Designing a nanobody against a putative zinc ribbon protein from Methanococcoides

Target sequence: MDMKEFEGMVFCQSCGMPLGKDEDFGTNADGIKNDEYCLYCYQTGKFTQPDITLEEMIEQTSKAIDKEGVMSLEEAKELSQQNIPKLKRWK

Starting nanobody: QVQLQESGGGLVQAGGSLRLSCAASRSLSRLYGMNWYRQPPGMQRELVATIANSDSIDYADSVKGRFTISRDRARNTVYLQMNSLKPEDTGVYYCNAVLAFGSPDNKYEYWGQGTQVTVSS

Backbone model:
Amino acid sequence: MDMKEFEGMVFCQSCGMPLGKDEDFGTNADGIKNDEYCLYCYQTGKFTQPDITLEEMIEQTSKAIDKEGVMSLEEAKELSQQNIPKLKRWK
Amino acid sequence: QVQLQESGGGLVQAGGSLRLSCAASRSLSRLYGMNWYRQPPGMQRELVATIANSDSIDYADSVKGRFTISRDRARNTVYLQMNSLKPEDTGVYYCNAVLAFGSPDNKYEYWGQGTQVTVSS
Repeated sequence: MDMKEFEGMVFCQSCGMPLGKDEDFGTNADGIKNDEYCLYCYQTGKFTQPDITLEEMIEQTSKAIDKEGVMSLEEAKELSQQNIPKLKRWK
Repeated sequence: QVQLQESGGGLVQAGGSLRLSCAASRSLSRLYGMNWYRQPPGMQRELVATIANSDSIDYADSVKGRFTISRDRARNTVYLQMNSLKPEDTGVYYCNAVLAFGSPDNKYEYWGQGTQVTVSS
């Protein structure tokens, strides 16, 4: 039986992190929740790493996934390479 | 790798209570949701309760009002409080974590080994 709640999940358009609760989201300049980016990528209306390249984001995200023990580093790199370029920030 | 460990199963008389725990081996920052499933003897595994990363909760109709799912984020643990147990609640109870990355098409599931719950009449 599938989880019906999956269709309501959004993903950070910079790093791909799933966003569920309000504190996962970044903030606009006025402090209101930003609907597209996570707290790690976007704060007070600005990207926290405005000059990071796509390749650097892929590497950073892959290392974070690996460190969390979700999958191997090789799997994390493949997933990040396939999915991060599709996110709004990088198009 | 992420591992899930269920505990708290056992033998209980009808009308009794049990509390199941599911401990994740580490914090799950890419978590979509945590689930409890059960597999009655000789039957297919069925969803019992869901707690999404947003804290949205849902239950199977057969357990509403008797079972409560909750979460301790600091301990990376999800609980299932089972009250007013019936013989038909007998089965192996499994913890399930669903993680996601990038899009809804990239989901990863992890399962515990299960814990036996037996409700005698």

The site combines a target strand region (Phe11, Gly16, Met17, Pro18), neighboring helices (Thr61, Ile65, Glu68, Leu79, Asn83, Ile84) and loops bearing Phe6, Met9, Val70 and Met71. Numbering is sequential along each chain, not by an antibody scheme. The structures and binding effects below are a prediction model's estimates, and none has been measured. Each candidate mutates the parent, meaning the best nanobody so far, and is compared with it.

1. Arg26→Thr changes a CDR1 residue that hydrogen-bonds to the backbone of target Lys67 and Glu68 and lies against Glu68 and Gly69. Predicted affinity is much lower, and no reliable complex emerges. This parent may depend on arginine's long reach to hold the edge of the site.

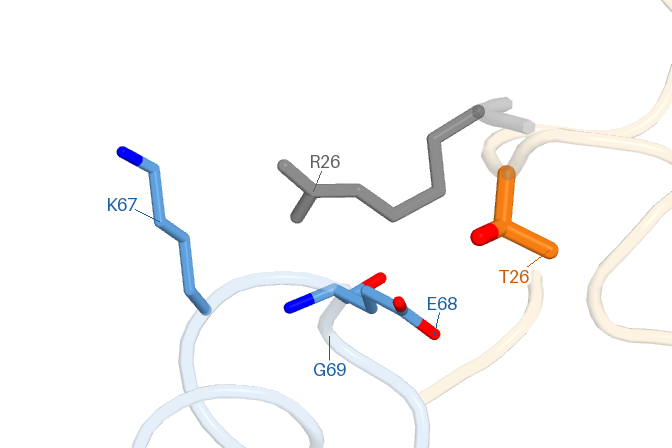
Arg26→Thr is overlaid on the parent's pose near target Lys67, Glu68 and Gly69, with the old side chain gray, the new one orange and target residues blue. Here and below, any dashes link polar atoms that lie close in one sampled model; the text goes by what most predictions agree on, which may be fewer bonds.

2. Phe101→Asp replaces a CDR3 ring nestled among target Gly16, Thr61, Ile65, Leu79, Ser80, Asn83 and Ile84. Predicted affinity falls. Aspartate keeps only the Leu79 contact, probably because a short, charged side chain is poorly suited to a largely nonpolar pocket.

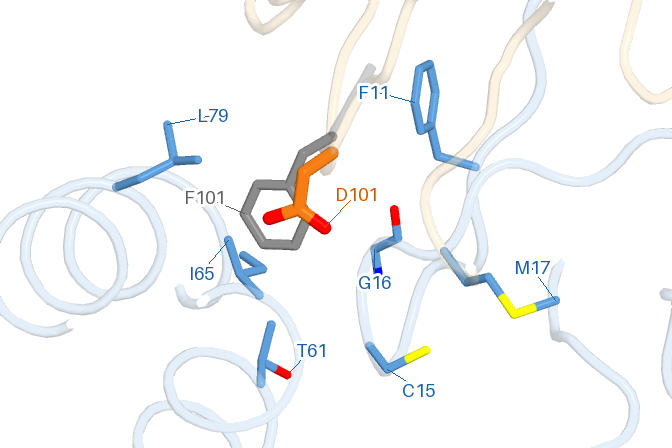
Phe101→Asp is shown with target Gly16, Thr61, Ile65 and Leu79.

3. Leu31→Ile alters a CDR1 residue that only grazes target Met9 and Pro18. The predicted effect is negative, and the binding mode becomes uncertain. Such faint contacts do not explain the result, although branching next to the backbone could disturb the loop.

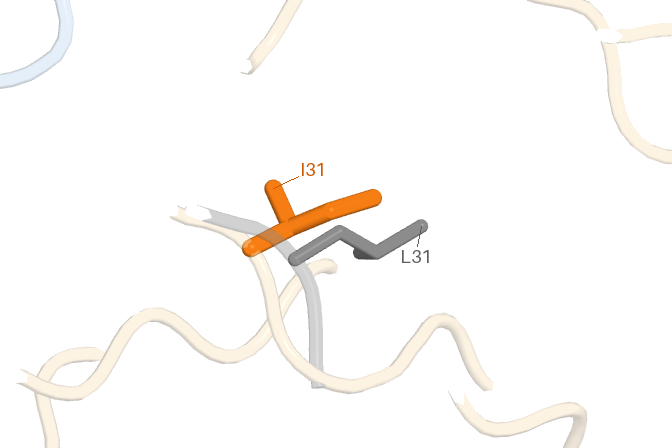
Leu31→Ile is shown with no target residue close enough to draw.

4. In Gly33→Ala + Gly102→Asn + Ser103→Asn, Gly33 has no stable target contact, Gly102 forms a backbone hydrogen bond with target Gly16, and Ser103 brushes target Phe11 and Asn83. The set is computed to be strongly unfavorable, with no dependable pose. Losing a flexible glycine may distort the CDR3 tip, but no single mutation can be blamed.

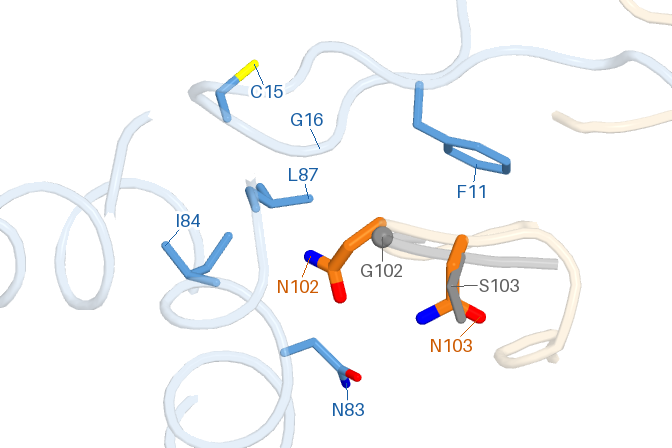
Gly102→Asn + Ser103→Asn is shown with target Phe11, Gly16 and Asn83.

5. Ala100→Pro changes the CDR3 residue resting on target Phe11. Predicted affinity drops sharply, and the model cannot place the nanobody with confidence. Proline restricts the backbone and removes its amide hydrogen, which may misalign the neighboring pocket residue.

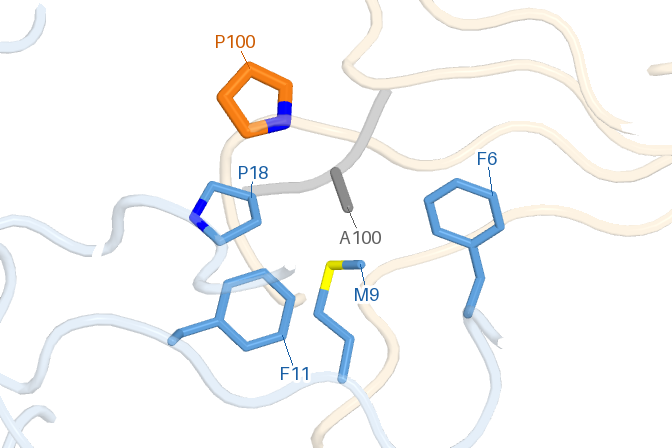
Ala100→Pro is shown with target Phe6, Met9, Phe11 and Pro18.

6. Phe101→Leu again replaces the ring in the target pocket between Gly16, Ile65 and Ile84. Predicted affinity rises sharply, and this candidate becomes the parent. Leucine keeps the pocket contacts except Ile65, while binder Arg30 gains a hydrogen bond to target Thr61. A smaller, more flexible hydrophobic side chain probably seats more comfortably here.

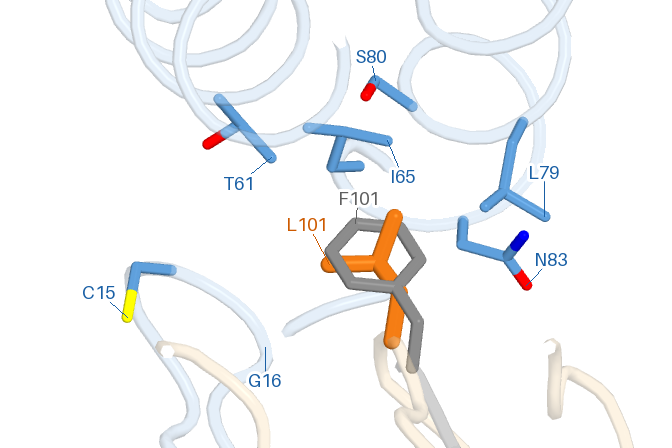
Phe101→Leu is shown with target Gly16, Thr61, Ile65, Leu79 and Asn83.

7. Tyr108→Gly removes a CDR3 ring that covers target Ile65, Val70, Met71 and Leu79. This is expected to reduce affinity greatly, and no trustworthy pose results. Glycine likely leaves the hydrophobic patch bare with no compensating interaction, and may loosen the loop.

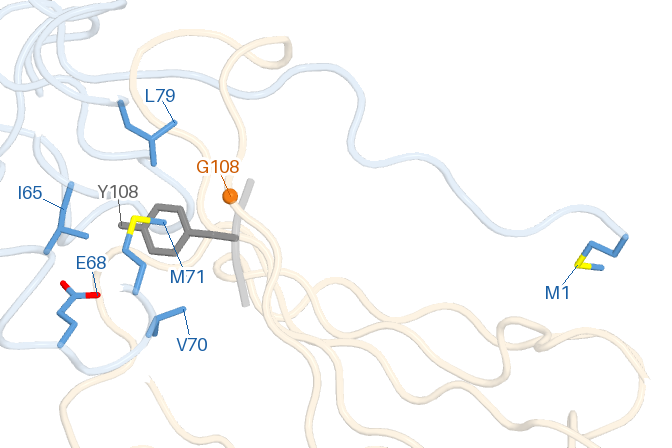
Tyr108→Gly is shown with target Ile65, Val70, Met71 and Leu79.

8. Arg30→Tyr replaces a CDR1 side chain that lies along target Met17, Pro18 and Thr61 and hydrogen-bonds to Thr61. Predicted affinity is lower. Tyrosine keeps the packing and adds Ile65, but the hydrogen bond disappears, as does binder Tyr108's contact with Ile65. The rigid ring may fit less well than flexible arginine.

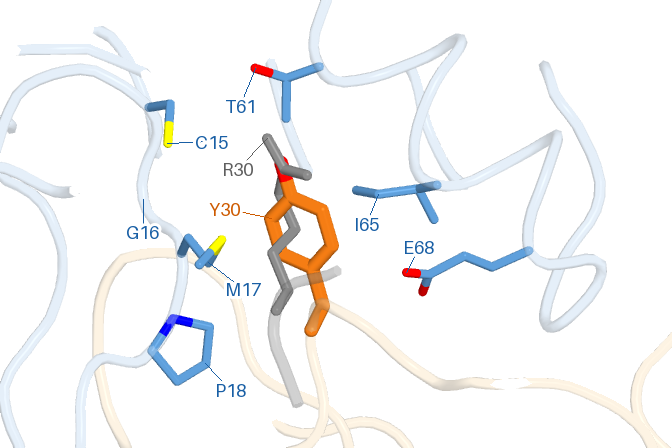
Arg30→Tyr is shown with target Met17, Pro18, Thr61 and Ile65.

9. Ser103→Trp enlarges a CDR3 residue that just skims target Phe11. The predicted effect is strongly negative, leaving the pose unresolved. The loop tip may have too little room for an indole ring.

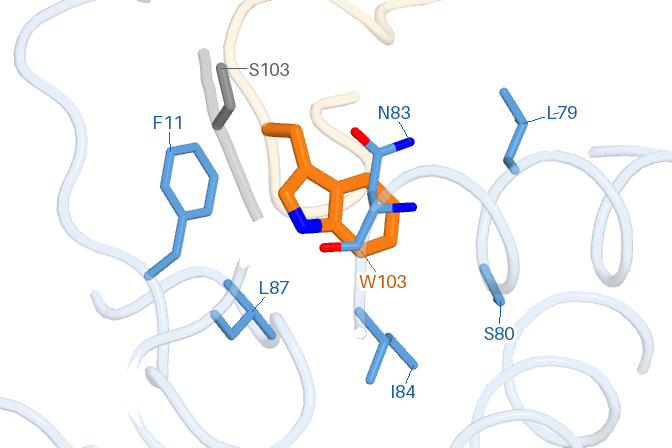
Ser103→Trp is shown with target Phe11, Asn83, Ile84 and Leu87.

10. Tyr108→Arg exchanges the ring over target Ile65, Val70, Met71 and Leu79 for a long, positive side chain. The mutation is expected to enhance affinity and is carried forward. Arginine still contacts Leu79 and forms a salt bridge with target Glu78, plausibly offering compensation that glycine cannot. The pose also shifts, so the gain may not be purely local.

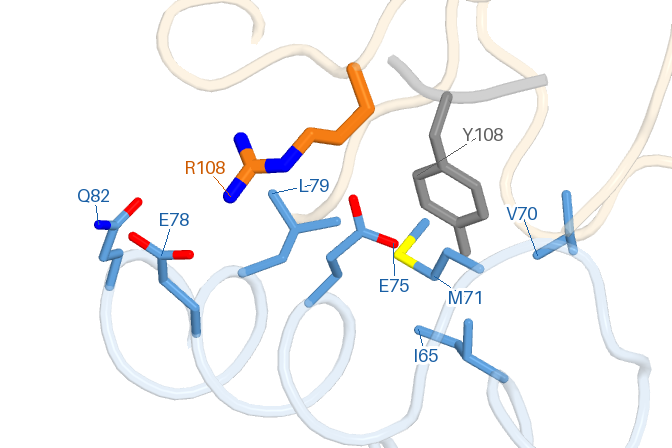
Tyr108→Arg is shown with target Val70, Met71, Glu78 and Leu79.

11. Arg30→Ile shortens a side chain that now touches target Met17, Pro18 and Ile65. Predicted affinity falls. Isoleucine loses Met17, and binder Ser29 stops packing against target Glu68 and Val70. In this parent, arginine's length seems to help position CDR1.

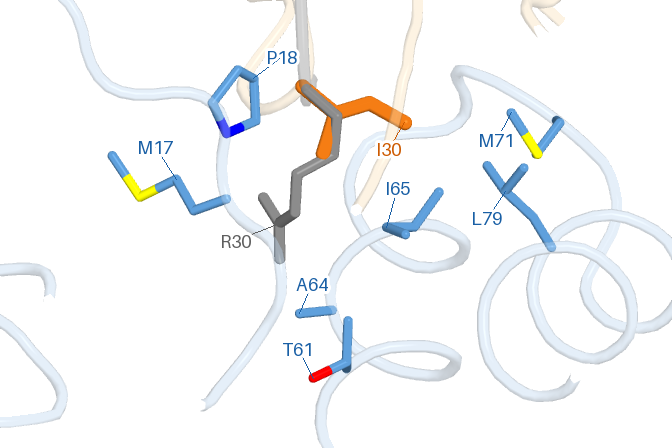
Arg30→Ile is shown with target Met17, Pro18 and Ile65.

12. Asn53→Ile changes a CDR2 residue lying against target Met9. Predicted affinity is far lower. Isoleucine still touches Met9, but binder Ala52 no longer does, and binder Leu101 and Arg108 lose contacts with target Asn83 and Leu79, respectively. These distant losses suggest that an altered CDR2 turn unsettles the whole fit.

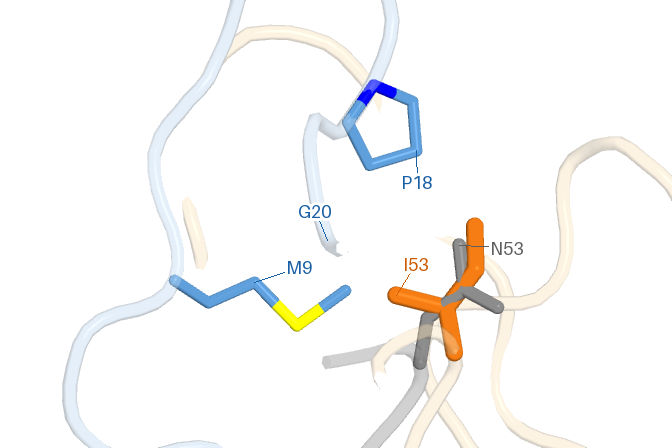
Asn53→Ile is shown with target Met9, Pro18 and Gly20.

13. Leu101→Tyr replaces the residue that contacts target Gly16, Thr61, Leu79, Ser80 and Ile84 and bonds through its backbone to Asn83. It is computed to be unfavorable. Tyrosine lies instead against Ile65, Met71 and Leu79, and the hydrogen bond is lost. Its larger, hydroxyl-tipped ring apparently cannot take leucine's place in the pocket.

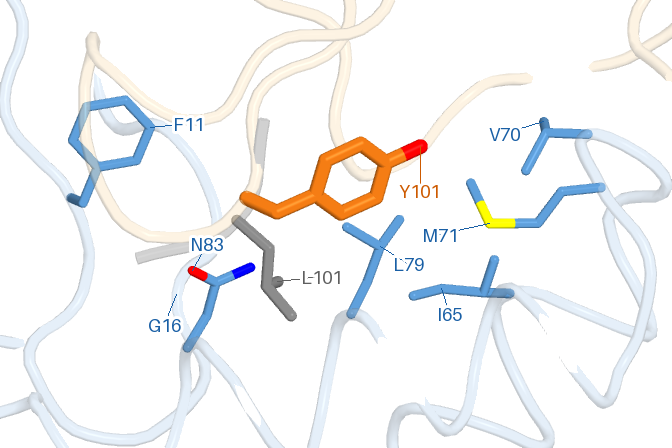
Leu101→Tyr is shown with target Gly16, Ile65, Met71, Leu79 and Asn83.

14. In Gly33→Leu + Ile57→Thr + Leu99→Phe, Gly33 grazes target Phe6, Ile57 has no consistent target contact, and Leu99 rests on target Val70. Predicted affinity falls steeply. Leu33 meets Phe6, Thr57 brushes target Glu5, and Phe99 spreads over target Met17, Ile65, Val70, Met71 and Leu79, while binder Ser29 loses its hydrogen bond to target Glu68. More contact does not guarantee a better prediction, and this candidate cannot separate the mutations' effects.

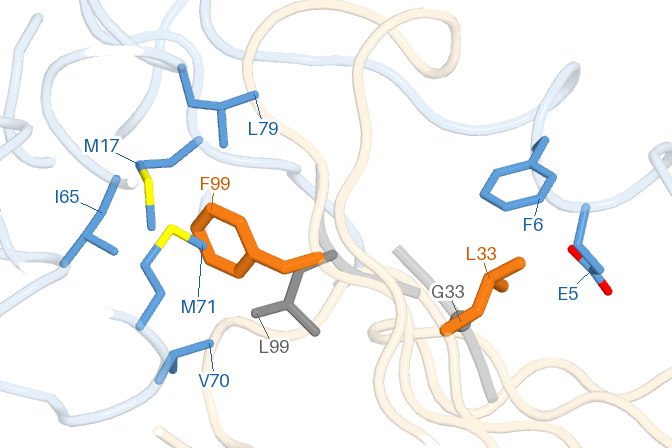
Leu99→Phe + Gly33→Leu is shown with target Phe6, Ile65, Val70, Met71 and Leu79.

15. Arg26→Thr + Arg30→Ile + Leu99→Phe changes residues touching, respectively, target Gly69 and Val70; Met17, Pro18 and Ile65; and Val70. The predicted effect is positive, making this the new parent. Thr26 hydrogen-bonds to the backbone of target Glu68, Ile30 meets Met17, Glu68 and Val70, and Phe99 covers Ile65, Val70, Met71 and Leu79. Both CDR1 mutations were unfavorable alone in earlier parents, so their effects may depend on their neighbors.

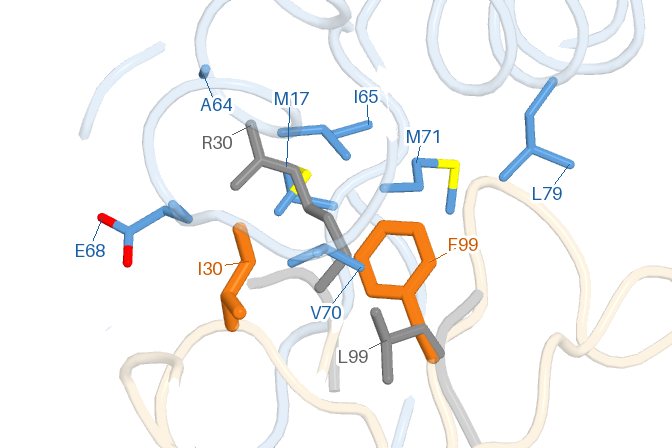
Arg30→Ile + Leu99→Phe is shown with target Met17, Ile65, Glu68, Val70 and Met71.

16. Ser54→Gly removes a CDR2 side chain that hydrogen-bonds to the backbone of target Glu7 and touches Gly20. Predicted affinity is essentially unchanged, and the parent stays. Glycine makes only glancing contacts, but binder Ser56 now bonds to the Glu7 backbone, perhaps covering the loss.

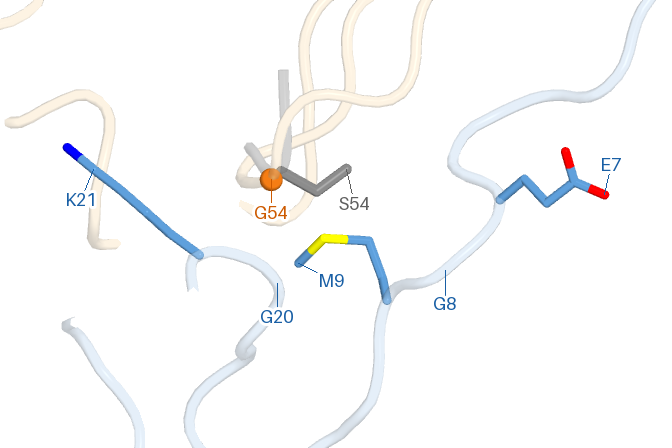
Ser54→Gly is shown with target Glu7, Met9, Gly20 and Lys21.

17. Phe99→Leu restores the original residue in place of the ring on target Ile65, Val70, Met71 and Leu79. Predicted affinity is much lower. Leucine reaches only Val70 and Met71, and binder Val2 loses its backbone bond to target Gly69. This reversal isolates Phe99 as important in this parent, probably because it covers the patch that binder Tyr108 once occupied.

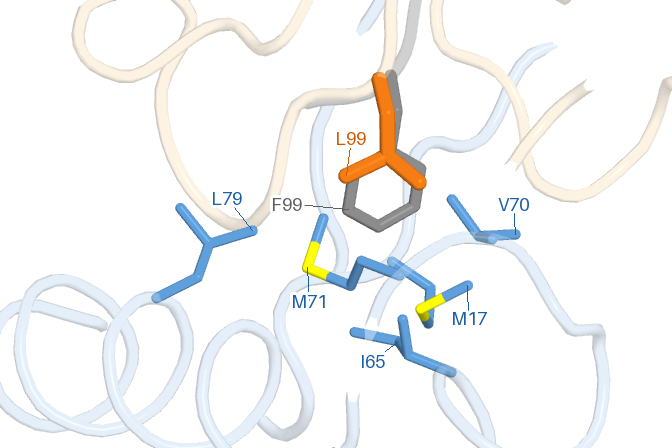
Phe99→Leu is shown with target Ile65, Val70, Met71 and Leu79.

The best design is candidate 15, carrying Arg26→Thr + Arg30→Ile + Leu99→Phe + Phe101→Leu + Tyr108→Arg. Its interface is modelled with confidence, and its predicted affinity is far higher than that of the start.

Final nanobody: QVQLQESGGGLVQAGGSLRLSCAASTSLSILYGMNWYRQPPGMQRELVATIANSDSIDYADSVKGRFTISRDRARNTVYLQMNSLKPEDTGVYYCNAVFALGSPDNKREYWGQGTQVTVSS

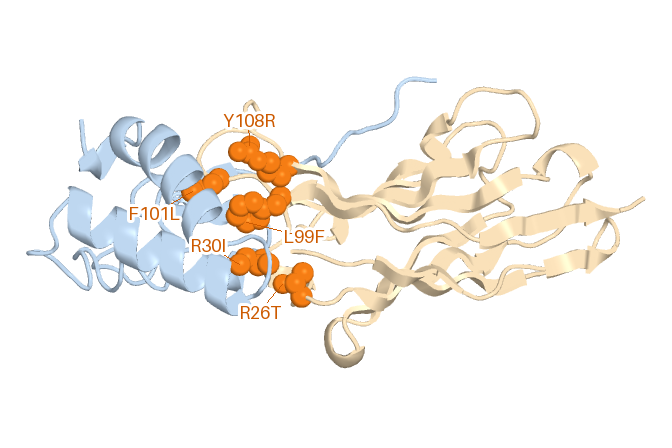
The final complex is shown with the target pale blue, the binder pale orange and side chains that differ from the start as orange spheres.

Against this target, the predictions favor two hydrophobic anchors in CDR3. Binder position 101 suits leucine in the pocket lined by target Gly16, Thr61, Leu79 and Ile84, rather than aspartate or an aromatic ring. Position 99 suits phenylalanine over target Ile65, Val70, Met71 and Leu79, at least alongside Thr26, Ile30 and Arg108. Arginine is favored at 108, although its salt bridge to target Glu78 is not among the final modelled contacts. Backbone hydrogen bonds from binder Gly102 to target Gly16 and from binder Val2 to target Gly69 and Val70 frame these anchors.

The predictions argue against proline at binder position 100, tryptophan at 103, glycine at 108, tyrosine at 30 and isoleucine at 31 or 53. Both candidates that replace Gly33 fare poorly, though neither isolates it, while position 54 tolerates glycine. Thr26 and Ile30 are supported only as a set with Phe99.